# Mutating a minibinder against a bacterial rhodanese-like protein

The target, a bacterial rhodanese-like domain-containing protein: MYKADLGPKETFQKMQEDPDAVMIDVRTQAEWAYVGGPVVERLMRLSWQVFPEMHVNESFVEHFASTDLPRDTQIFLLCRSGVRSAAAASALTEAGYENCYNVATGFEGDKDENGHRGNVNGWKHDGLPWVQG

The starting binder, 93 residues long: MDKKEVKEVVEKIKNADDKEETYELIQKAADDIDQSEDNKKLFLFLIEKIGEIKGRKERYILALGYLMTWAKDEGLLTEEIRKKLLEVRKKLQ

The predicted pose of the binder on its target:
């Protein structure tokens, strides 16, 4: 089991406190281009699902491991709303990474009562640094 | 949401001033469709109608790529829908 679910504000603060921490944005390239992305010092973009088949990226762990980062590195995994990133955090944890966190609510956040995202929670809603892609 | 409402949203999408408004309208339409009884049929209809819009193809190529990810996450991505997204996206190129 990955270490914890953390909200975006707590994630941002932890990353500011640890210059070695990394964030993995596990969204697709289309999401980065159309929705935008977080601004953090160490951002890695590595998709959990691969366009156009949308299968799980079977090389996800291998690609991250190629960075040779220490096994105790703080790793914050981010997706749209926290689901894909939880799966990715679990995969890295099973591979031996000790400090994987899921960014709960993600970049765009949960749906409100009208089925729309961005009005309840999420990185953008919380006012954290981000750029349009 | 029904097909009449999807056509109305597509007209708004067609007339959007910039990329950000286009994206917001498409995302809202997708979310509204997800709450509908015939969501898979309505989603296919939305994809088809977006593919019929003339001009500003880059916006719609990117939007259809986003909708692929969205549909997978929401449990709406059937093989039929995946193929339609790719077909329409290719036509716009």
């Amino acid at each position: 089991m990955y270490k914890a679910d953390l909200g975006p504000k707590e994630t941002f603060q932890k990353m500011q406190e640890d210059p070695d921490a990394v964030m993995i944005d596990v969204r697709t390239q289309a999401e980065w281009a159309y929705v935008g992305g977080p601004v953090v010092e160490r951002l890695m973009r590595l998709s959990w699902q691969v366009f156009p088949e949308m299968h799980v990226n079977e090389s996800f762990v291998e690609h991250f491991a190629s960075t040779d980062l220490p096994r105790d590195t703080q790793i914050f995994l981010l997706c749209r709303s926290g689901v894909r990133s939880a799966a990715a955090a679990s995969a890295l944890t099973e591979a031996g990474y000790e400090n994987c966190y899921n960014v709960a609510t993600g970049f765009e956040g949960d749906k409100d009562e009208n089925g729309h995202r961005g009005n309840v929670n999420g990185w953008k809603h919380d006012g954290l640094p981000w750029v349009q892609g | 949401m029904d097909k009449k409402e999807v056509k109305e949203v597509v007209e708004k999408i067609k007339n959007a001033d910039d990329k950000e408004e286009t994206y917001e309208l498409i995302q809202k339409a997708a979310d509204d469709i997800d709450q509908s009884e015939d969501n898979k049929k309505l989603f296919l209809f939305l994809i088809e109608k977006i593919g019929e819009i003339k001009g500003r193809k880059e916006r719609y190529i990117l939007a259809l790529g986003y909708l692929m990810t969205w549909a997978k996450d929401e449990g709406l991505l059937t093989e039929e829908i995946r193929k339609k997204l790719l077909e329409v996206r290719k036509k716009l190129q």

Binder helices 2 and 4 meet target Tyr34 and Val35, while helices 4 and 5 cover target Phe51, Pro52 and Met54. Binder acids face target Arg80, Arg84, Lys111 and Arg117, and helix 2 also reaches target His116.

All structures and binding outcomes here are computational estimates, and none has been measured. Each step mutates the parent, the best design so far. Mutated residues are always the binder's, and their contact partners the target's.

## K19L + Y23V + G65L

Q: Lys19 and Tyr23 rest against target Tyr34, with Tyr23 also touching Val35 and hydrogen-bonding to Glu108. Gly65 grazes Ala30 and Phi51's neighborhood at Phe51. What do aliphatic replacements do?

A: They are disfavored by the calculation, which finds no reliable binding arrangement. Losing the ring at 23 may contribute, as may crowding at 65.

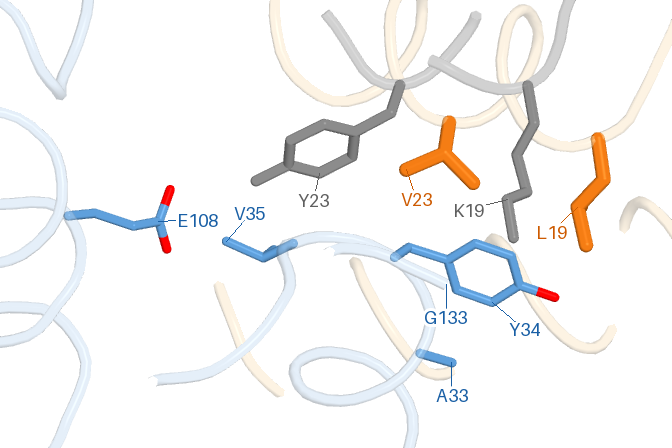
Y23V and K19L near target Tyr34, Val35 and Glu108, with old side chains gray, new ones orange and target residues blue. In every panel, a dashed line is a polar contact in that particular model; the text follows the consensus of the predictions, so the two can differ.

## A63S + K72R

Q: Ala63 touches target Tyr34, and Lys72 lies along Gln49 and Met54. How do serine and arginine fare?

A: The pair is predicted to be damaging, and the binder's placement becomes uncertain. A hydroxyl or a broader charged group may fit these largely nonpolar contacts poorly.

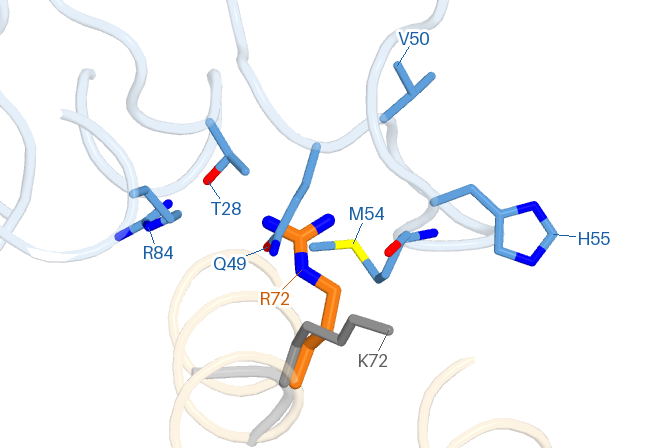
K72R overlaid on the parent's pose, near target Gln49, Met54 and Arg84.

## L77F + L86M

Q: Loop residue Leu77 contacts target Met54, and Leu86 covers Phe51 and Pro52. What about other hydrophobic shapes?

A: The calculation disfavors them and yields no dependable complex. Shape may matter here beyond hydrophobicity alone.

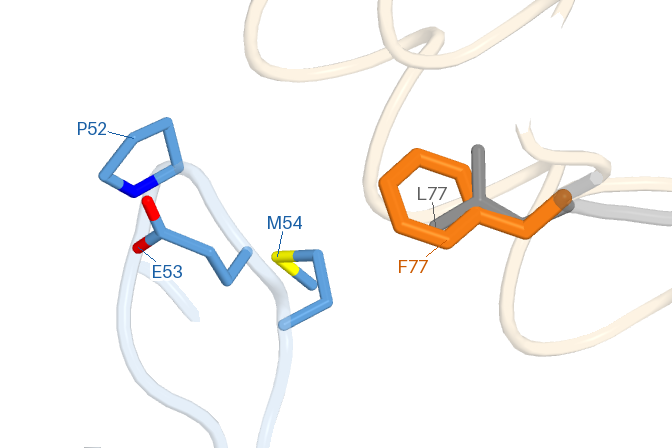
L77F beside target Pro52, Glu53 and Met54.

## L62E + R82K

Q: Leu62 sits against target Ala33 and Tyr34, and Arg82 against Glu53. What follows from glutamate and lysine?

A: The change is predicted to be damaging, with no trustworthy pose. Placing a charge against a nonpolar surface at 62 is the likelier cost.

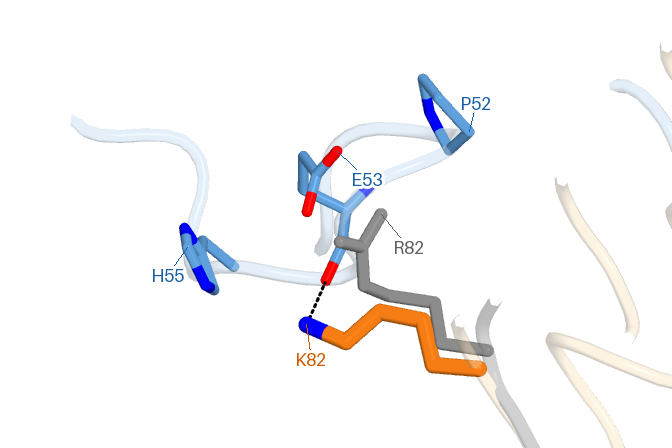
R82K near target Pro52, Glu53 and His55.

## T22N + K28R + D73E

Q: Thr22 skims target Tyr34, and Lys28 leans on His116. Asp73 forms salt bridges with Arg80 and Arg84 but lies near target Glu31. What do longer polar side chains do?

A: They are strongly favored by the calculation, and this becomes the parent. Asn22 hydrogen-bonds to target Tyr34, and Arg28 to His116. Glu73 gives up Arg80, keeps Arg84, bonds to Gln49 and no longer crowds target Glu31. Better reach and less repulsion plausibly help, though the credit cannot be divided.

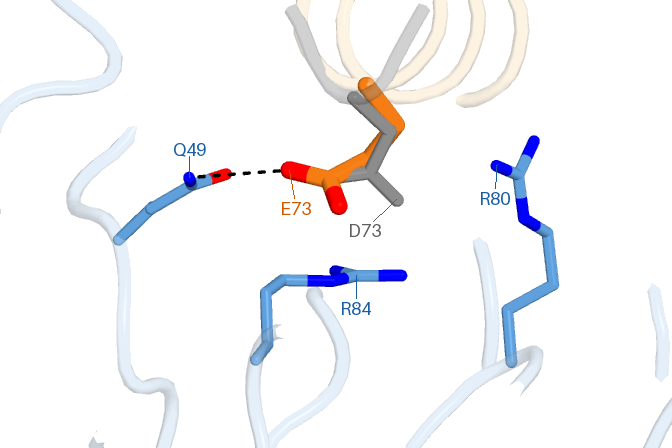
D73E among target Gln49, Arg80 and Arg84.

## R28Y + A63N + E73Y

Q: Arg28 bonds to target His116, Ala63 touches Tyr34, and Glu73 engages Gln49 and Arg84. How do tyrosines and an asparagine compare?

A: They are predicted to be very damaging, leaving the docking unresolved. Tyrosine cannot supply the salt bridge to target Arg84, and position 63 may again resist a larger, polar group.

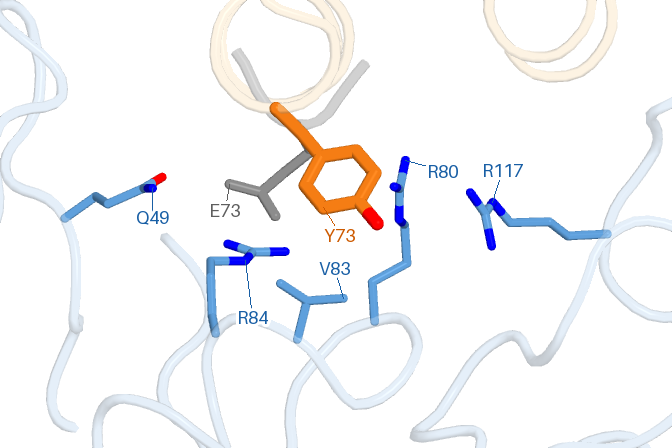
E73Y overlaid on the parent's pose, near target Gln49, Arg80 and Arg84.

## D31E + L86Y

Q: Binder Asp31 contacts target Gly115, and Leu86 covers Phe51 and Pro52. What happens when both grow?

A: The result is predicted to be advantageous and becomes the parent. Binder Glu31 reaches target His116 and the Arg117 backbone, while Tyr86 keeps leucine's partners. Binder Glu20 gains a salt bridge to target Lys124 as binder Asp34 loses its bridge to Lys111. Helix 2 may be seated better.

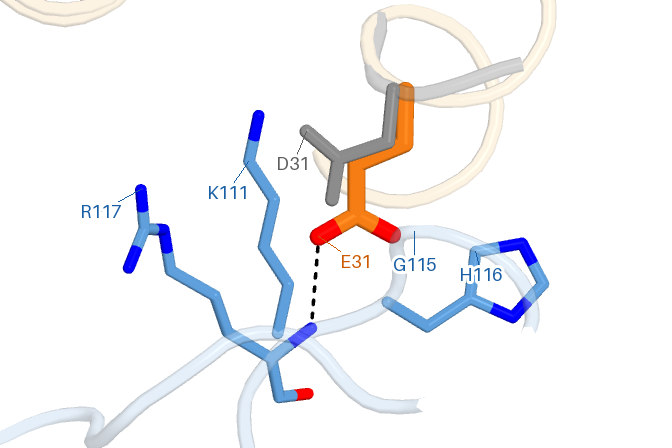
D31E beside target Gly115, His116 and Arg117.

## E20D + Y23S

Q: Glu20 pairs with target Lys124, and Tyr23 contacts Tyr34, Val35 and Glu108. What does shortening both do?

A: It is strongly disfavored by the calculation. Asp20 loses the salt bridge, Ser23 retains only target Tyr34, and binder Asn22 and Gln27 lose hydrogen bonds. The missing ring probably leaves the helix poorly supported.

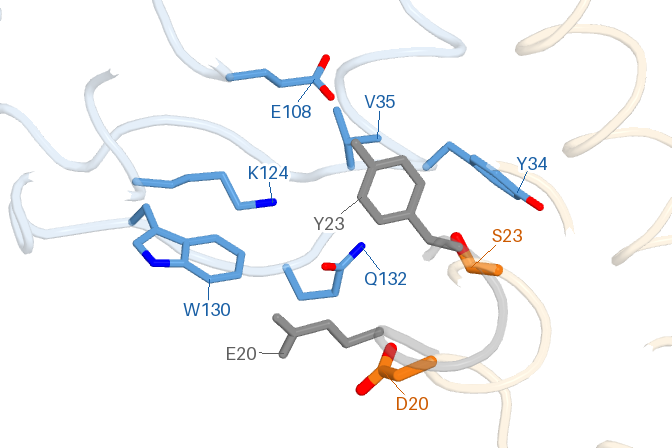
Y23S and E20D near target Tyr34, Val35, Glu108 and Lys124.

## R59Q + L62I

Q: Arg59 brushes target Tyr34, and Leu62 lies against Ala33 and Tyr34. How do glutamine and isoleucine fare?

A: The pair is predicted to be highly damaging. Gln59 has no lasting contact, while Ile62 keeps leucine's partners, so local contacts explain little. Helix 2 may shift, since binder Asn22 loses its bond to target Tyr34 and Tyr23 leaves Val35.

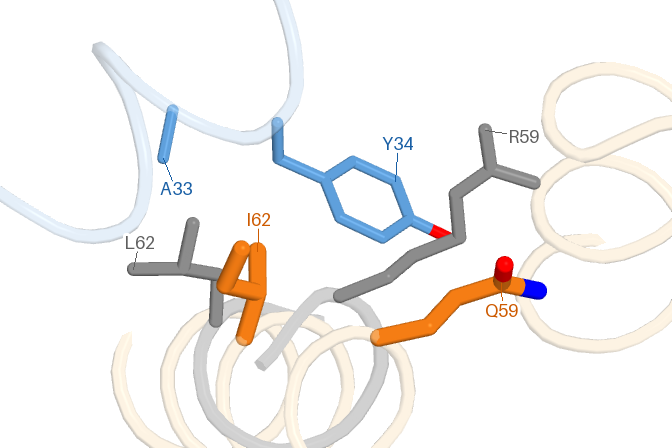
L62I and R59Q beside target Ala33 and Tyr34.

## Y23F + Y86L

Q: Tyr23 touches target Tyr34 and Val35 and bonds to Glu108, while Tyr86 covers Phe51 and Pro52. What if 23 loses its hydroxyl and 86 returns to leucine?

A: The calculation favors this, making it the parent. Both positions keep their nonpolar partners, and the bond from 23 to target Glu108 disappears. The ring apparently matters more than its hydroxyl, but the contacts do not explain the gain.

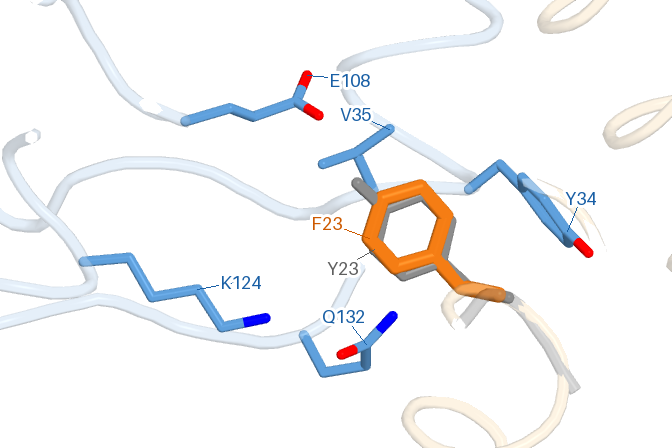
Y23F near target Tyr34, Val35 and Glu108.

## F23V + Q27R + Y66W

Q: Phe23 and Tyr66 both contact target Tyr34 and Val35, and Gln27 bonds to Glu108. What do valine, arginine and tryptophan bring?

A: Together they are predicted to be very damaging. Val23 and Trp66 keep those partners, with Trp66 adding target Glu31. Arg27 forms a salt bridge with target Glu108 but approaches positive Lys124. Repulsion and altered packing may outweigh the new contacts.

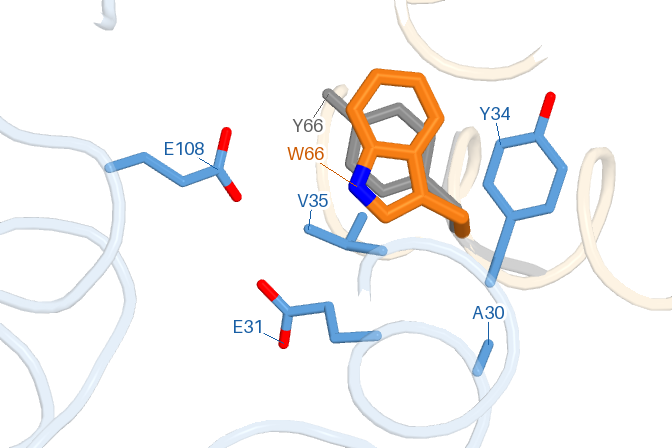
Y66W near target Glu31, Tyr34 and Val35.

## N22S + F23Y + I26V

Q: Asn22 bonds to target Tyr34, Ile26 rests on it, and Phe23 spans it and Val35. How do serine, tyrosine and valine compare?

A: They are predicted to be tolerated, with little change, and the parent stays. Ser22 still bonds to target Tyr34, Val26 still touches it, and Tyr23 regains Glu108. Preserving the chemistry around target Tyr34 seems sufficient.

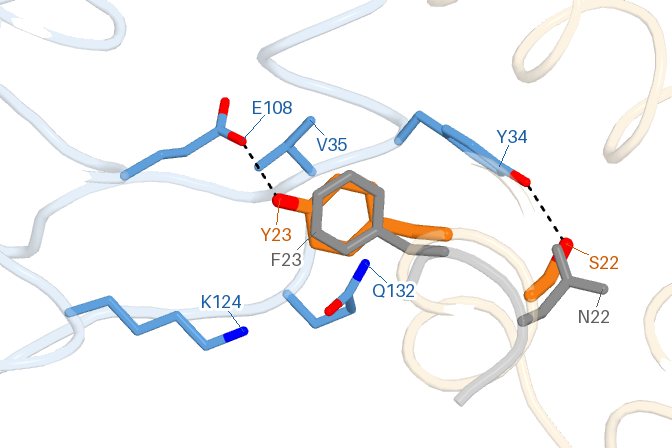
F23Y and N22S near target Tyr34, Val35 and Glu108.

## E20Q + E31A

Q: Glu20 engages target Lys124 and Trp130, and binder Glu31 meets His116 and the Arg117 backbone. What does removing both charges do?

A: The calculation is about indifferent, so the parent is kept. Gln20 and Ala31 make only glancing contacts. The acids' interactions therefore look dispensable, perhaps because water competes for such polar partners.

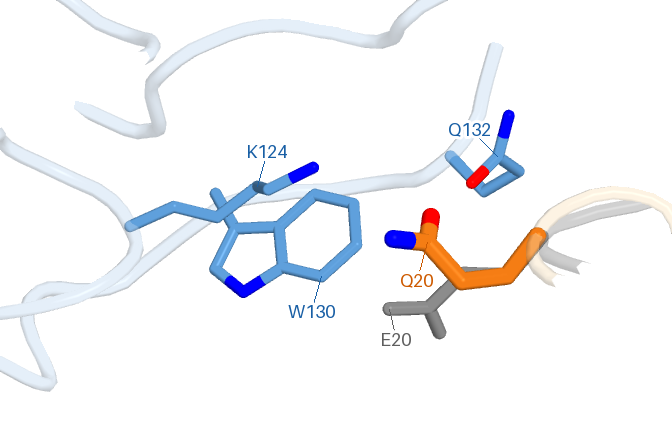
E20Q near target Lys124, Trp130 and Gln132.

## N22Q + R28F + E31P

Q: Asn22 bonds to target Tyr34, while Arg28 and binder Glu31 contact His116 and the Arg117 backbone. What of glutamine, phenylalanine and proline?

A: The calculation strongly disfavors them. Gln22 loses its hydrogen bond, and Phe28 and Pro31 retain only target His116. Since alanine at 31 is tolerated, proline's distortion of the helix is a likelier cause than the lost acid, although 22 and 28 may contribute.

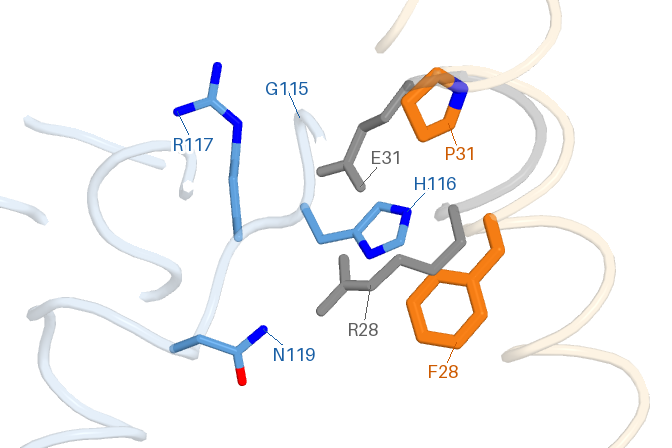
E31P and R28F beside target Gly115, His116 and Arg117.

## F23L + R59K + L86M

Q: Phe23 contacts target Tyr34 and Val35, Arg59 grazes Tyr34, and Leu86 covers Phe51 and Pro52. What do chemically similar replacements do?

A: They are predicted to be severely damaging. Leu23 and Met86 keep the same partners, and Lys59 makes no consistent contact. That explains little, though each position echoes an earlier loss: no ring at 23, no arginine at 59, methionine at 86.

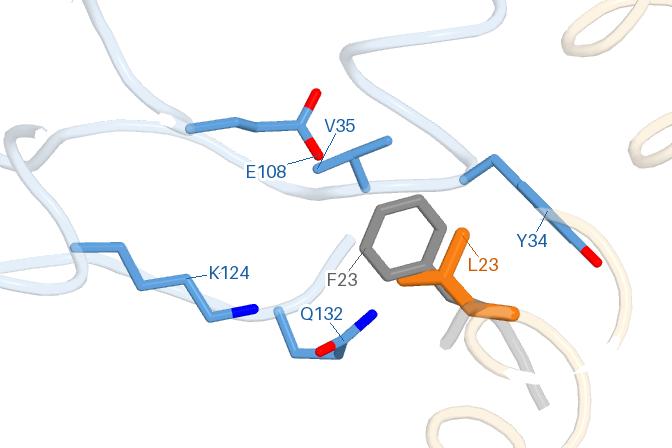
F23L near target Tyr34, Val35 and Glu108.

## Y66E + E74L

Q: Tyr66 lies against target Tyr34 and Val35, and Glu74 forms salt bridges with Arg80, Lys111 and Arg117. What if the ring becomes acidic and the acid hydrophobic?

A: This is heavily disfavored by the calculation, and no credible pose emerges. Both probably mismatch their surroundings, putting charge against a nonpolar patch and leucine among positive groups.

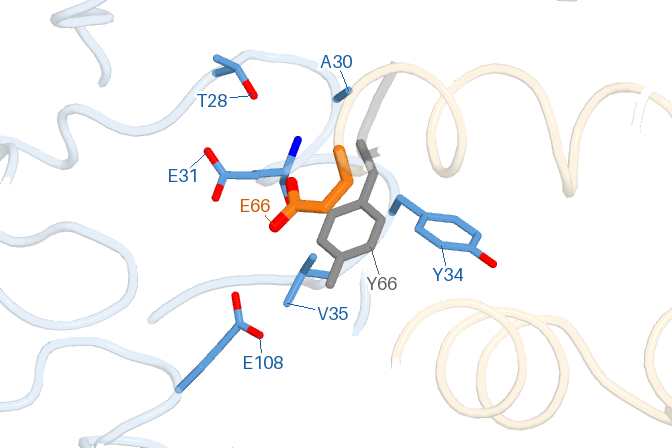
Y66E overlaid on the parent's pose, near target Glu31, Tyr34 and Val35.

## What the target wants

The best design carries T22N + Y23F + K28R + D31E + D73E. It is strongly favored over the start by the calculation, with a confidently modelled interface.

Its sequence: MDKKEVKEVVEKIKNADDKEENFELIQRAAEDIDQSEDNKKLFLFLIEKIGEIKGRKERYILALGYLMTWAKEEGLLTEEIRKKLLEVRKKLQ

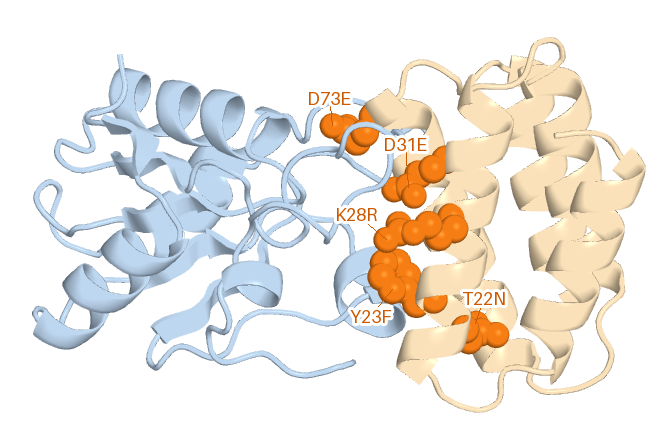
The final complex, with the target pale blue, the binder pale orange and side chains that differ from the start as orange spheres.

Mutations always came in groups, so single-position preferences are inferences. Around target Tyr34 and Val35, the predictions favor phenylalanine or tyrosine at binder position 23, a short hydrogen-bonding side chain at 22, and keeping Leu62, Ala63 and Tyr66. Over target Phe51, Pro52 and Met54, the best design retains binder Met68, Lys72, Leu77 and Leu86.

The target's basic patch appears to want acids: binder Glu73 for Arg84, and Glu74 for Arg80, Lys111 and Arg117. Binder Arg28 suits the target's His116 loop, whereas the acids at 20 and 31 seem optional.

The predictions disfavor variants with a nonaromatic residue at 23, a charge at 62 or 66, an aromatic at 28, proline within helix 2, or no acid at 73 or 74. Even mild substitutions at 59, 62 and 86 appear in disfavored variants, so keeping the same contact partners does not guarantee the same predicted binding.